Editing a nanobody against a BON domain-containing protein

The target, a BON domain-containing protein from Nitrogeniibacter: MNTRLAYAAVLVTTAAAFGLARPVSAGDAGSFYRMAMSEAAADAAIKGKVEAVLAMERTLHGTDILVDVKGGVILLSGEVDTAGQRDKAGRLASGVEGVKKVMNELMVGEHG

The starting nanobody, numbered sequentially along the chain: DVQLVESGGGLVQAGGSLRLSCAASGFTIPDNSMYWGRQAPGKGREWVSGIHVFFGKIAYASSVKGRFTISRDNAKNTLYLQMNNLKPEDTALYYCVKAEIPSDGDGEIVTAYYYWGQGTQVTVSS

In silico complex, binder last:
């Protein structure tokens, strides 16, 4: 059985895999892989989710929003046309699981 | 006090290059997030490029990626924008921008304040 453990998918091949020994529960295997994951990998997952949420929001279509993540902190940079769009982008980003804080540095194109 | 003084703008033909400079005083560039913005005639302000100190990231607007390079010289406390392969649509007043994150922001969302320079004009003829 190739189990790199399908490192992409399954455990480090700790003990027993297929029910002939005490099964490794999803919690144990998940915890083990989570412990092996770097903070960068977790941040990449959050980044993808935030990007997806922003892309689905029609009121942000056509804007150039960049998303960066470090330690669960989100940076929003780039530009939007209105303060309402800036604030909306911040709220949407903050609602994604794993986000601890949003640093909203979007430039609003209107000139004050 | 924070001051940002841009220079290096001018008239250039399409395909040409310019390097913009931003001399900063009142703070140190390496310790702060810094951006370049621009405003074309009749349009709102546009984000161009940035260096974010906390994230250690350099980023570019899609319209300039591959043509523009942001950099800094810590000894001179100066931010630069190297602009290559300039196009008429790059014509704009270019601003140096310092982002300030309020130290007392306590919510899940903290919105930056901005200090803007006076700008330097870049005009790209076809």
């Amino acid at each position: 059985m190739n189990t790199r453990l399908a490192y992409a998918a399954v455990l480090v091949t700790t003990a027993a895999a297929f029910g002939l020994a005490r099964p490794v529960s999803a919690g144990d295997a998940g915890s083990f892989y989570r412990m092996a994951m770097s903070e960068a990998a977790a941040d990449a997952a959050i980044k993808g989710k935030v990007e997806a949420v922003l892309a689905m929001e029609r009121t942000l279509h056509g804007t150039d929003i960049l998303v960066d993540v470090k330690g669960g902190v989100i940076l929003l940079s780039g530009e939007v046309d209105t303060a309402g769009q800036r604030d909306k982008a911040g709220r949407l980003a903050s609602g994604v699981e794993g986000v601890k804080k949003v640093m909203n540095e979007l430039m609003v194109g209107e000139h004050g | 006090d924070v001051q940002l003084v841009e220079s290096g703008g001018g008239l250039v033909q399409a395909g040409g290059s310019l390097r913009l400079s931003c001399a900063a005083s009142g703070f140190t560039i390496p310790d702060n997030s810094m951006y370049w913005g621009r405003q074309a005639p009749g349009k709102g302000r546009e984000w161009v490029s940035g260096i974010h100190v906390f994230f250690g990231k350099i980023a570019y607007a899609s319209s300039v990626k591959g043509r523009f390079t942001i950099s800094r010289d810590n000894a001179k406390n100066t931010l630069y924008l190297q602009m290559n392969n300039l196009k008429p649509e790059d014509t704009a007043l270019y601003y140096c921008v310092k982002a300030e994150i309020p130290s007392d922001g306590d919510g899940e969302i903290v919105t930056a304040y901005y200090y803007w320079g006076q700008g330097t004009q870049v005009t790209v003829s076809s």

All structures and outcomes here are model predictions, and none has been checked by experiment.

Step 1 made H52N in CDR2 and G107Y in CDR3. His52 lay against the target's Leu75 and hydrogen-bonded to its Glu105, while Gly107 grazed target Lys101. The result was a comparable predicted binder, so the starting design remained the template, the running best on which each step was built. Asn52 kept both interactions and Tyr107 only brushed target Lys100 and Lys101, which may be why little changed.

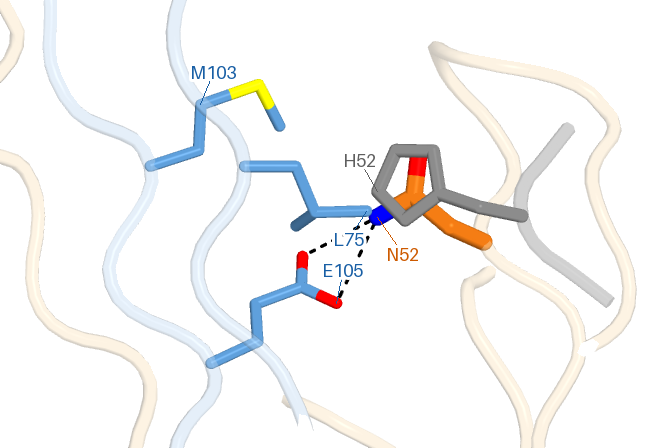
H52N near target Leu75, Met103 and Glu105, with the old side chain gray, the new one orange and target residues blue. Here and below, any dashes link polar atoms that lie close in one sampled model; the text goes by what most predictions agree on, which may be fewer bonds.

Step 2 combined K57I in CDR2 with I109V in CDR3. Lys57 rested on target Asp68, and Ile109 on target Val102 and the helix residues Gly90, Arg91 and Ser94. This was a better predicted binder and became the template. Ile57 still met Asp68, and Val109 kept only Gly90 and Val102. Binder Glu46 also no longer sat close to target Glu79, possibly easing repulsion, but neither edit could be credited alone.

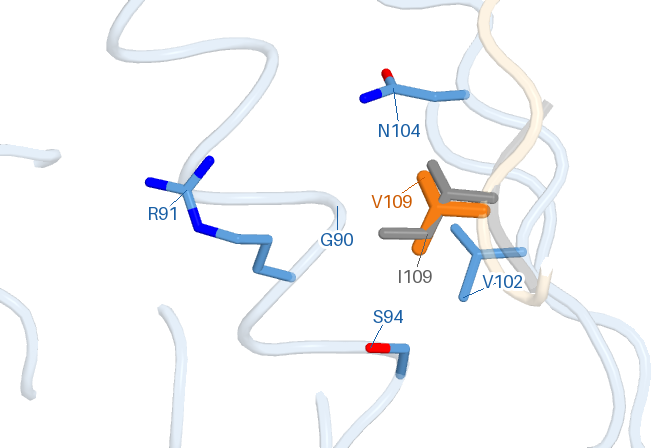
I109V beside target Gly90, Arg91, Ser94 and Val102.

Step 3 tried F55L in CDR2, where Phe55 spread across the target's strand residues Asp68, Val69, Lys70, Val73, Ile74, Leu75 and Met103. A poorer predicted binder resulted, and the edit was dropped. Leu55 reached only Leu75, and neighboring binder Phe54 lost its packing and backbone hydrogen bond with target Lys70. Leucine probably could not cover the surface that the flat ring had.

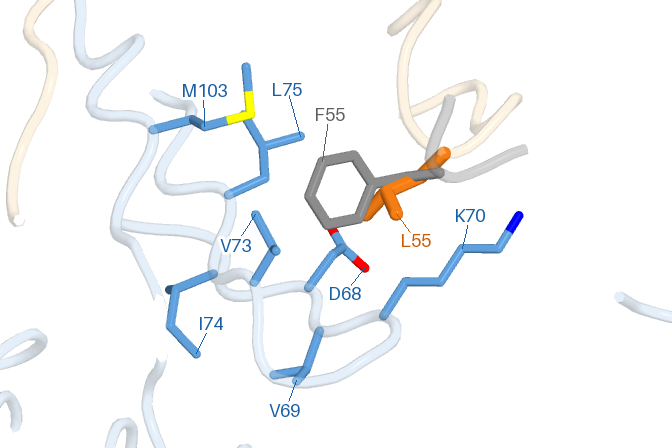
F55L with target Asp68, Lys70, Val73 and Leu75.

In step 4, F54E in CDR2 came with V110T in CDR3. Phe54 held target Lys70, while Val110 touched target Lys101 and paired, backbone to backbone, with target Val102 and Asn104. The variant was a poorer predicted binder and was set aside. Thr110 preserved the pairing and added a hydrogen bond to the Val102 backbone, but Glu54 hardly reached target Lys70 or Met103. Lost aromatic packing was a plausible cause, though the edits were not separated.

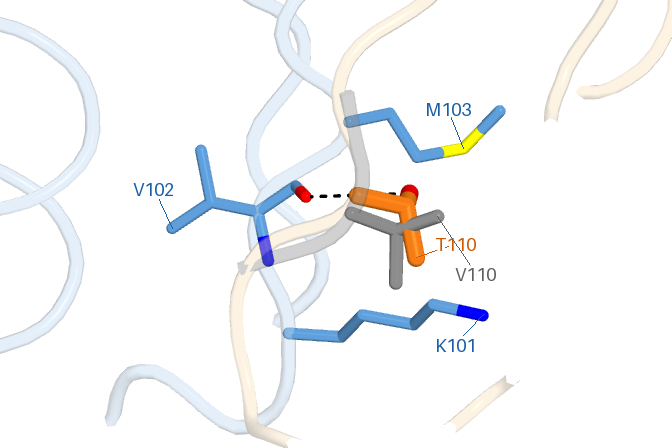
V110T alongside target Lys101, Val102 and Met103.

Step 5 paired F55L with A112E in CDR3. Phe55 covered its strand patch, and Ala112 shared a backbone hydrogen bond with target Asn104 while touching target Glu105. The pair gave a poorer predicted binder, leaving the template unchanged. The pose shifted: Leu55 held target Lys70, Val73 and Leu75, Glu112 merely skimmed target Arg86, and binder Glu108 lost its backbone bond to target Val102. An acid placed near Glu105 may have helped dislodge the loop.

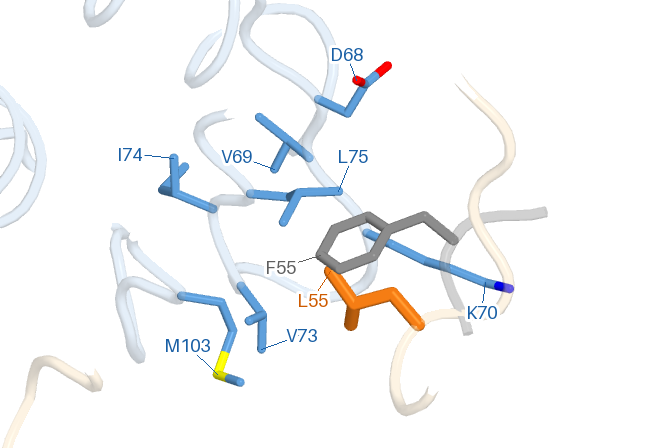
F55L among target Lys70, Val73, Leu75 and Met103.

Step 6 put F55L together with I101D in CDR3. Phe55 had its usual contacts, and Ile101 leaned on target Met103 and Glu105. This poorer predicted binder was discarded. Leu55 retained only target Asp68, Lys70 and Leu75, and Asp101 traded packing for a negative charge near Glu105. Repulsion was likely, although F55L had already hurt by itself.

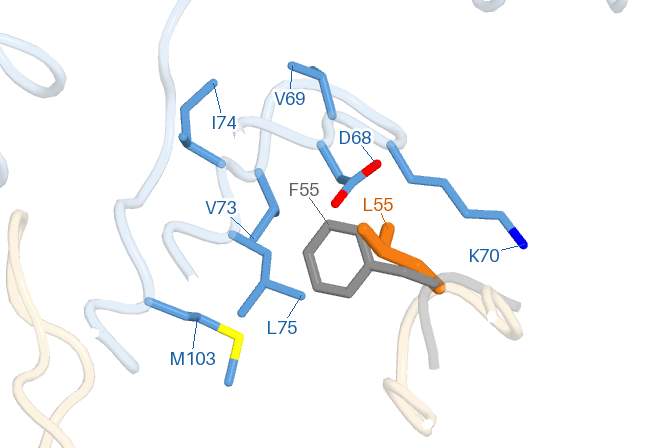
F55L facing target Asp68, Lys70 and Leu75.

Step 7 introduced I57K in CDR2 and V109L in CDR3. Ile57 touched target Asp68, and Val109 sat against target Gly90 and Val102. The design was a poorer predicted binder, and neither edit was kept. Yet Lys57 formed a salt bridge with Asp68 and Leu109 added target Arg91, while binder Val110 came off target Lys101. These contacts did not readily explain the decline, though exposed salt bridges often repay little of the cost of shedding water.

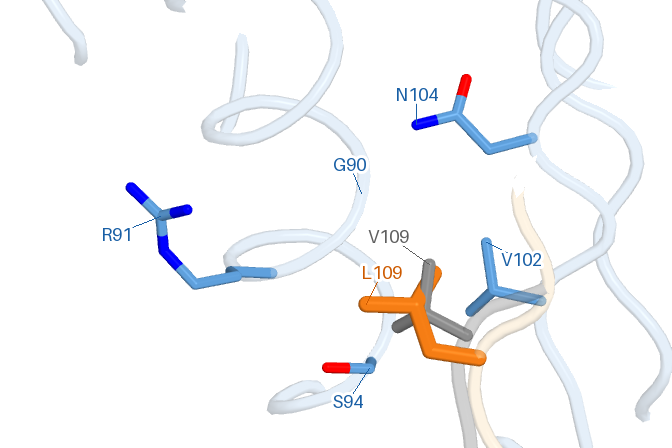
V109L next to target Gly90, Arg91 and Val102.

Step 8 made F55L and, in CDR3, A99Q. Phe55 lay across the target's strands, whereas Ala99 only just reached target Glu105. Out came a far poorer predicted binder, which was rejected. It could not be placed reliably on the target, so there were no new contacts to read. Glutamine may have crowded a tight space, compounding the loss of the ring.

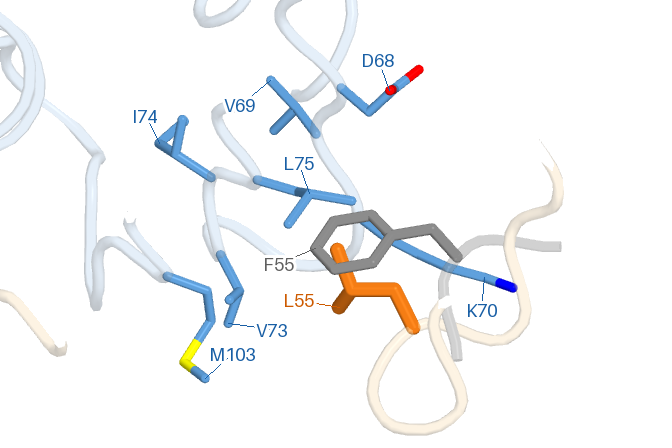
F55L shown with target Asp68, Val69, Lys70 and Leu75.

Step 9 tested V53W, at a CDR2 position where valine had no consistent contact with the target. The edit produced a better predicted binder and entered the template. Trp53 lay against Arg4, in a helix near the target's N-terminus. The large ring may have helped by extending the interface, since tryptophan stacks well on arginine.

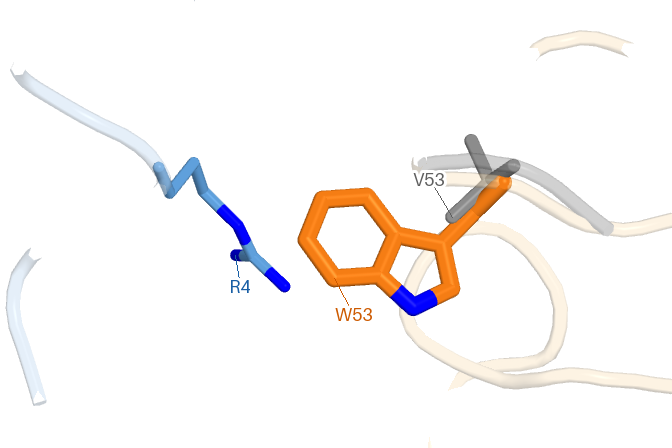
V53W near target Arg4, with the old binder laid onto the new pose.

Step 10 joined S33Y in CDR1 to F55W in CDR2. Ser33 hydrogen-bonded to target Glu105, and Phe55 covered target Asp68 to Lys70 and Val73 to Leu75. This was a far poorer predicted binder, so the template stood. No dependable pose emerged. Both edits added bulk at existing contacts, making crowding a reasonable guess, but either could have been responsible.

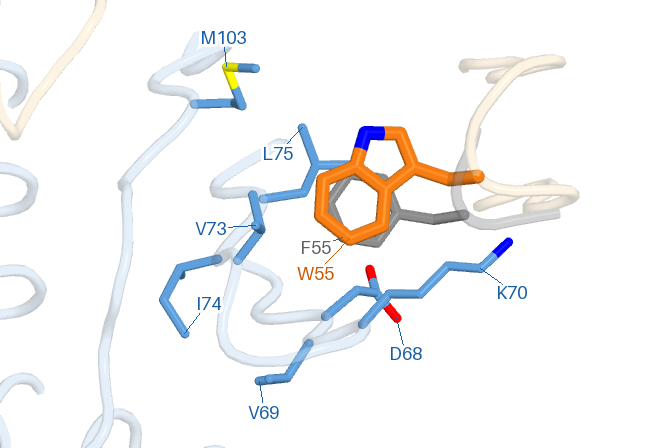
F55W with target Asp68, Lys70, Val73 and Leu75.

Step 11 was F54E alone. In this template, CDR2's Phe54 touched target Tyr7 and Lys70 and made a backbone hydrogen bond with the latter. The variant was a poorer predicted binder and went no further. Glu54 made only glancing contact with target Lys70 and Met103, suggesting that an opposite charge near the lysine was no substitute for ring packing.

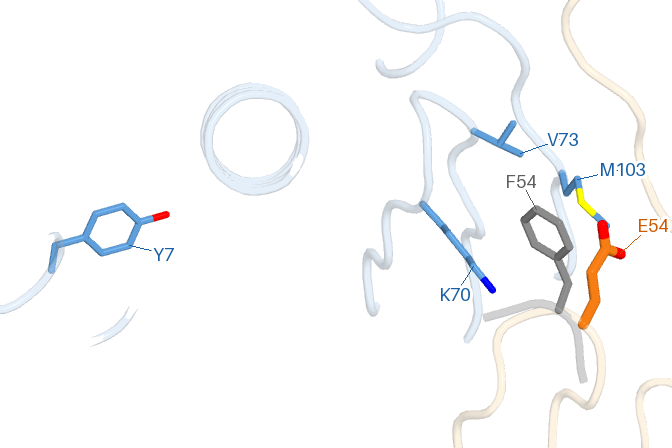
F54E among target Tyr7, Lys70, Val73 and Met103.

Step 12 changed adjacent CDR3 residues with E108N and V109I. Glu108 bonded to target Val102 through both backbones, and Val109 touched target Gly90 and Val102. The outcome was an equivalent predicted binder, and the template was retained. Asn108 kept the bond, as might be expected of a main-chain interaction. Ile109 reached target Arg91 and Ser94 as well, with no net benefit in this combination.

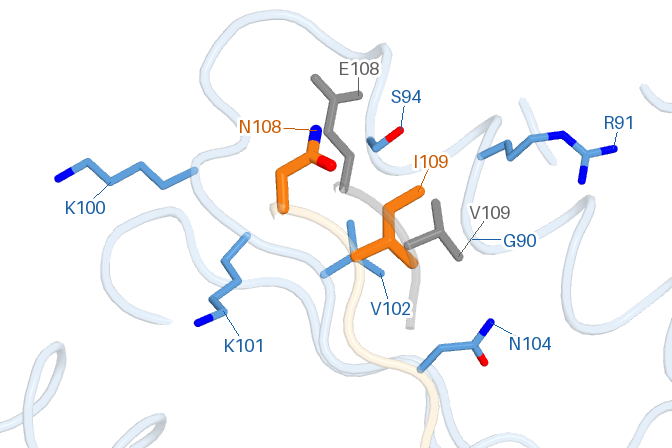
V109I and E108N with target Gly90, Arg91, Ser94, Lys101 and Val102.

Step 13 applied W53D to the CDR2 tryptophan resting on target Arg4. It gave a similar predicted binder, and Trp53 stayed in the template. Asp53 had no lasting target contact, while binder Phe55 picked up target Met103. Stacking on Arg4 was therefore not a full explanation for step 9. Aspartate might have attracted the arginine from a distance, or replacing valine might have suited the loop, but the contacts did not settle this.

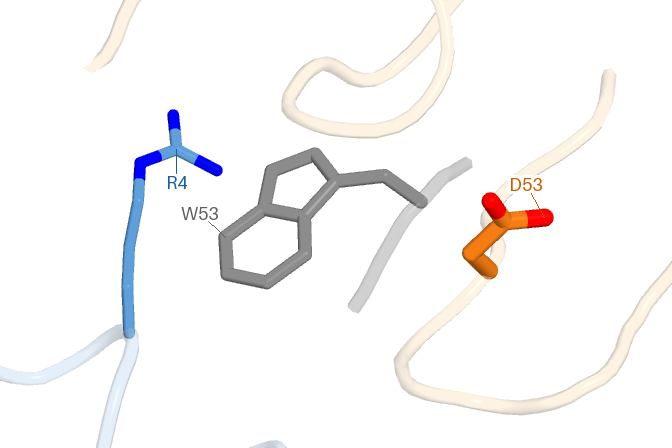
W53D near target Arg4.

Step 14 brought in P30S in CDR1 and A112V in CDR3. Pro30 made no regular target contact, while Ala112 paired with the backbone of target Asn104 and touched target Glu105. A better predicted binder resulted, and both edits were carried forward. Ser30 stayed off the target and Val112 kept alanine's contacts. Elsewhere, binder Trp53 gained target Tyr7, binder Val110 exchanged target Lys101 for Met103, and binder Ile101 left Glu105. Valine's preference for strands may have steadied the pairing, or removing proline may have relaxed CDR1.

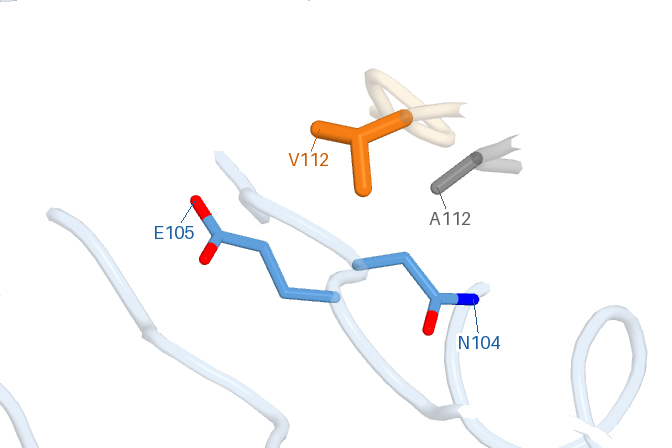
A112V beside target Asn104 and Glu105.

Step 15 combined W53Y in CDR2 with V110T in CDR3. Trp53 now touched target Thr3, Arg4 and Tyr7, and Val110 lay on target Met103 while pairing with Val102 and Asn104 on either side. The combination was a far poorer predicted binder and was abandoned. With no trustworthy pose, the cause was uncertain, but a smaller ring and a more polar strand residue might have weakened two parts of the interface at once.

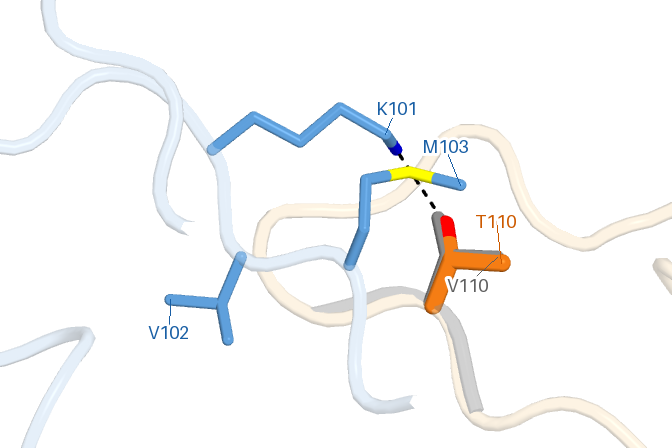
V110T shown with target Lys101, Val102 and Met103.

Step 16 coupled F55L with Y114E in CDR3. Phe55 occupied its strand patch, while Tyr114 hydrogen-bonded to the backbone of target Glu105 and Leu106 and touched target Met107. This made a far poorer predicted binder, and the template held. Leu55 kept only target Lys70, Glu114 kept only Met107, and binder Trp53 and Phe54 both lost target Tyr7. New hydrogen bonds from binder Tyr35 and Arg45 apparently could not offset losses in both loops.

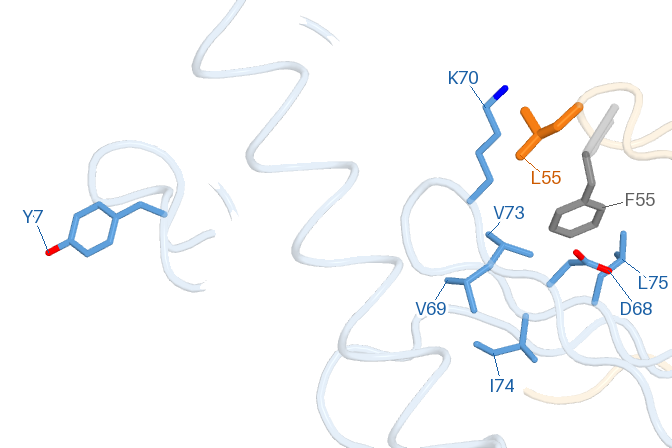
F55L with target Tyr7, Asp68, Lys70 and Leu75.

Step 17 made Y35W in CDR1, where Tyr35 hydrogen-bonded to target Glu105. The single edit yielded a far poorer predicted binder and was not adopted. Trp35 pressed against target Ser77 and Glu105 without that bond, and binder Ile57 lost contact with target Leu75. The position probably needed a well-placed hydroxyl more than a larger ring.

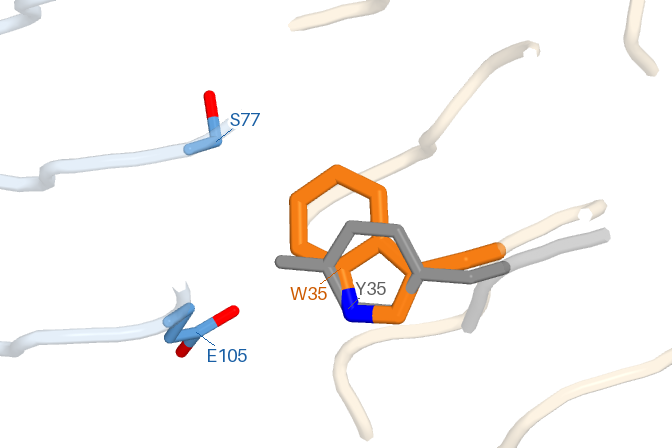
Y35W next to target Ser77 and Glu105.

Step 18 tried H52N in CDR2 with V110T in CDR3. His52 hydrogen-bonded to target Tyr7 and Glu105 and lay against Tyr7 and Leu75, while Val110 had its backbone pairing and its contact with target Met103. The result, a far poorer predicted binder, was not kept. Thr110 preserved those contacts and added a hydrogen bond to target Lys101. Asn52 held Leu75 and Glu105, but it lost Tyr7, as did binder Trp53 and Phe54. H52N had been tolerated in step 1, so histidine may have mattered more once Tyr7 joined the interface. However, every variant carrying V110T fared worse, so the blame could not be assigned.

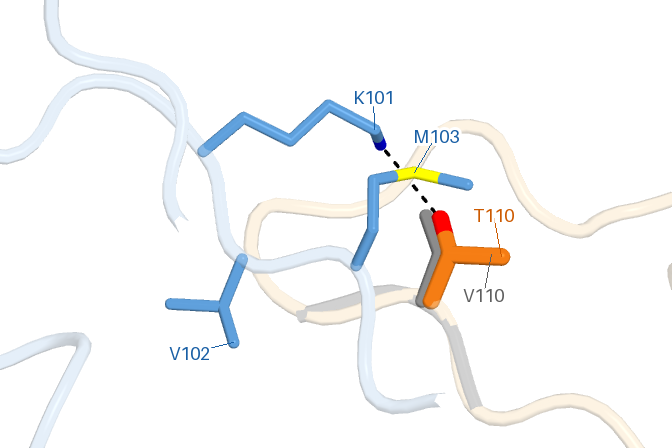
V110T facing target Lys101, Val102 and Met103.

The best design overall came from step 14 and carried P30S, V53W, K57I, I109V and A112V. It was a far better predicted binder than the start, with an interface modelled at moderate confidence.

Its sequence: DVQLVESGGGLVQAGGSLRLSCAASGFTISDNSMYWGRQAPGKGREWVSGIHWFFGIIAYASSVKGRFTISRDNAKNTLYLQMNNLKPEDTALYYCVKAEIPSDGDGEVVTVYYYWGQGTQVTVSS

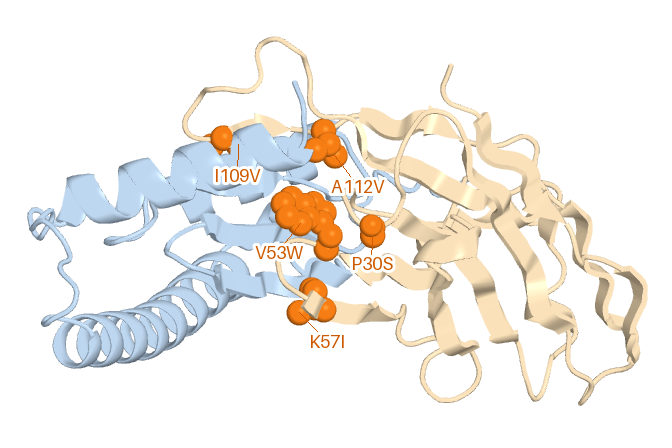
The whole final complex, with the target pale blue, the binder pale orange and side chains that differ from the start as orange spheres.

The predictions favored a binder with aromatic rings in CDR2, above all Phe54 and Phe55 over the target surface around Lys70, Val73 and Leu75. Glutamate at 54 and leucine at 55 each hurt on their own. Binder His52, Trp53 and Phe54 also met Tyr7 on the target's N-terminal helix, although position 53 accepted aspartate about as well as tryptophan. Ile57 with Val109 was preferred to either tested pairing with Lys57.

In CDR3, the favored designs ran the backbone of binder residues 108, 110 and 112 along target Val102 and Asn104, with valine at 110 and 112 in the best of them and some latitude at 108 and 109. Around target Glu105, they supplied hydrogen bonds from binder Ser33, Tyr35, His52 and Tyr114, of which Tyr35 had the clearest support because tryptophan there was very costly by itself. On the weaker evidence of paired edits, the predictions also argued against acids at binder positions 101, 112 and 114, extra bulk at 33, 55 and 99, and threonine at 110.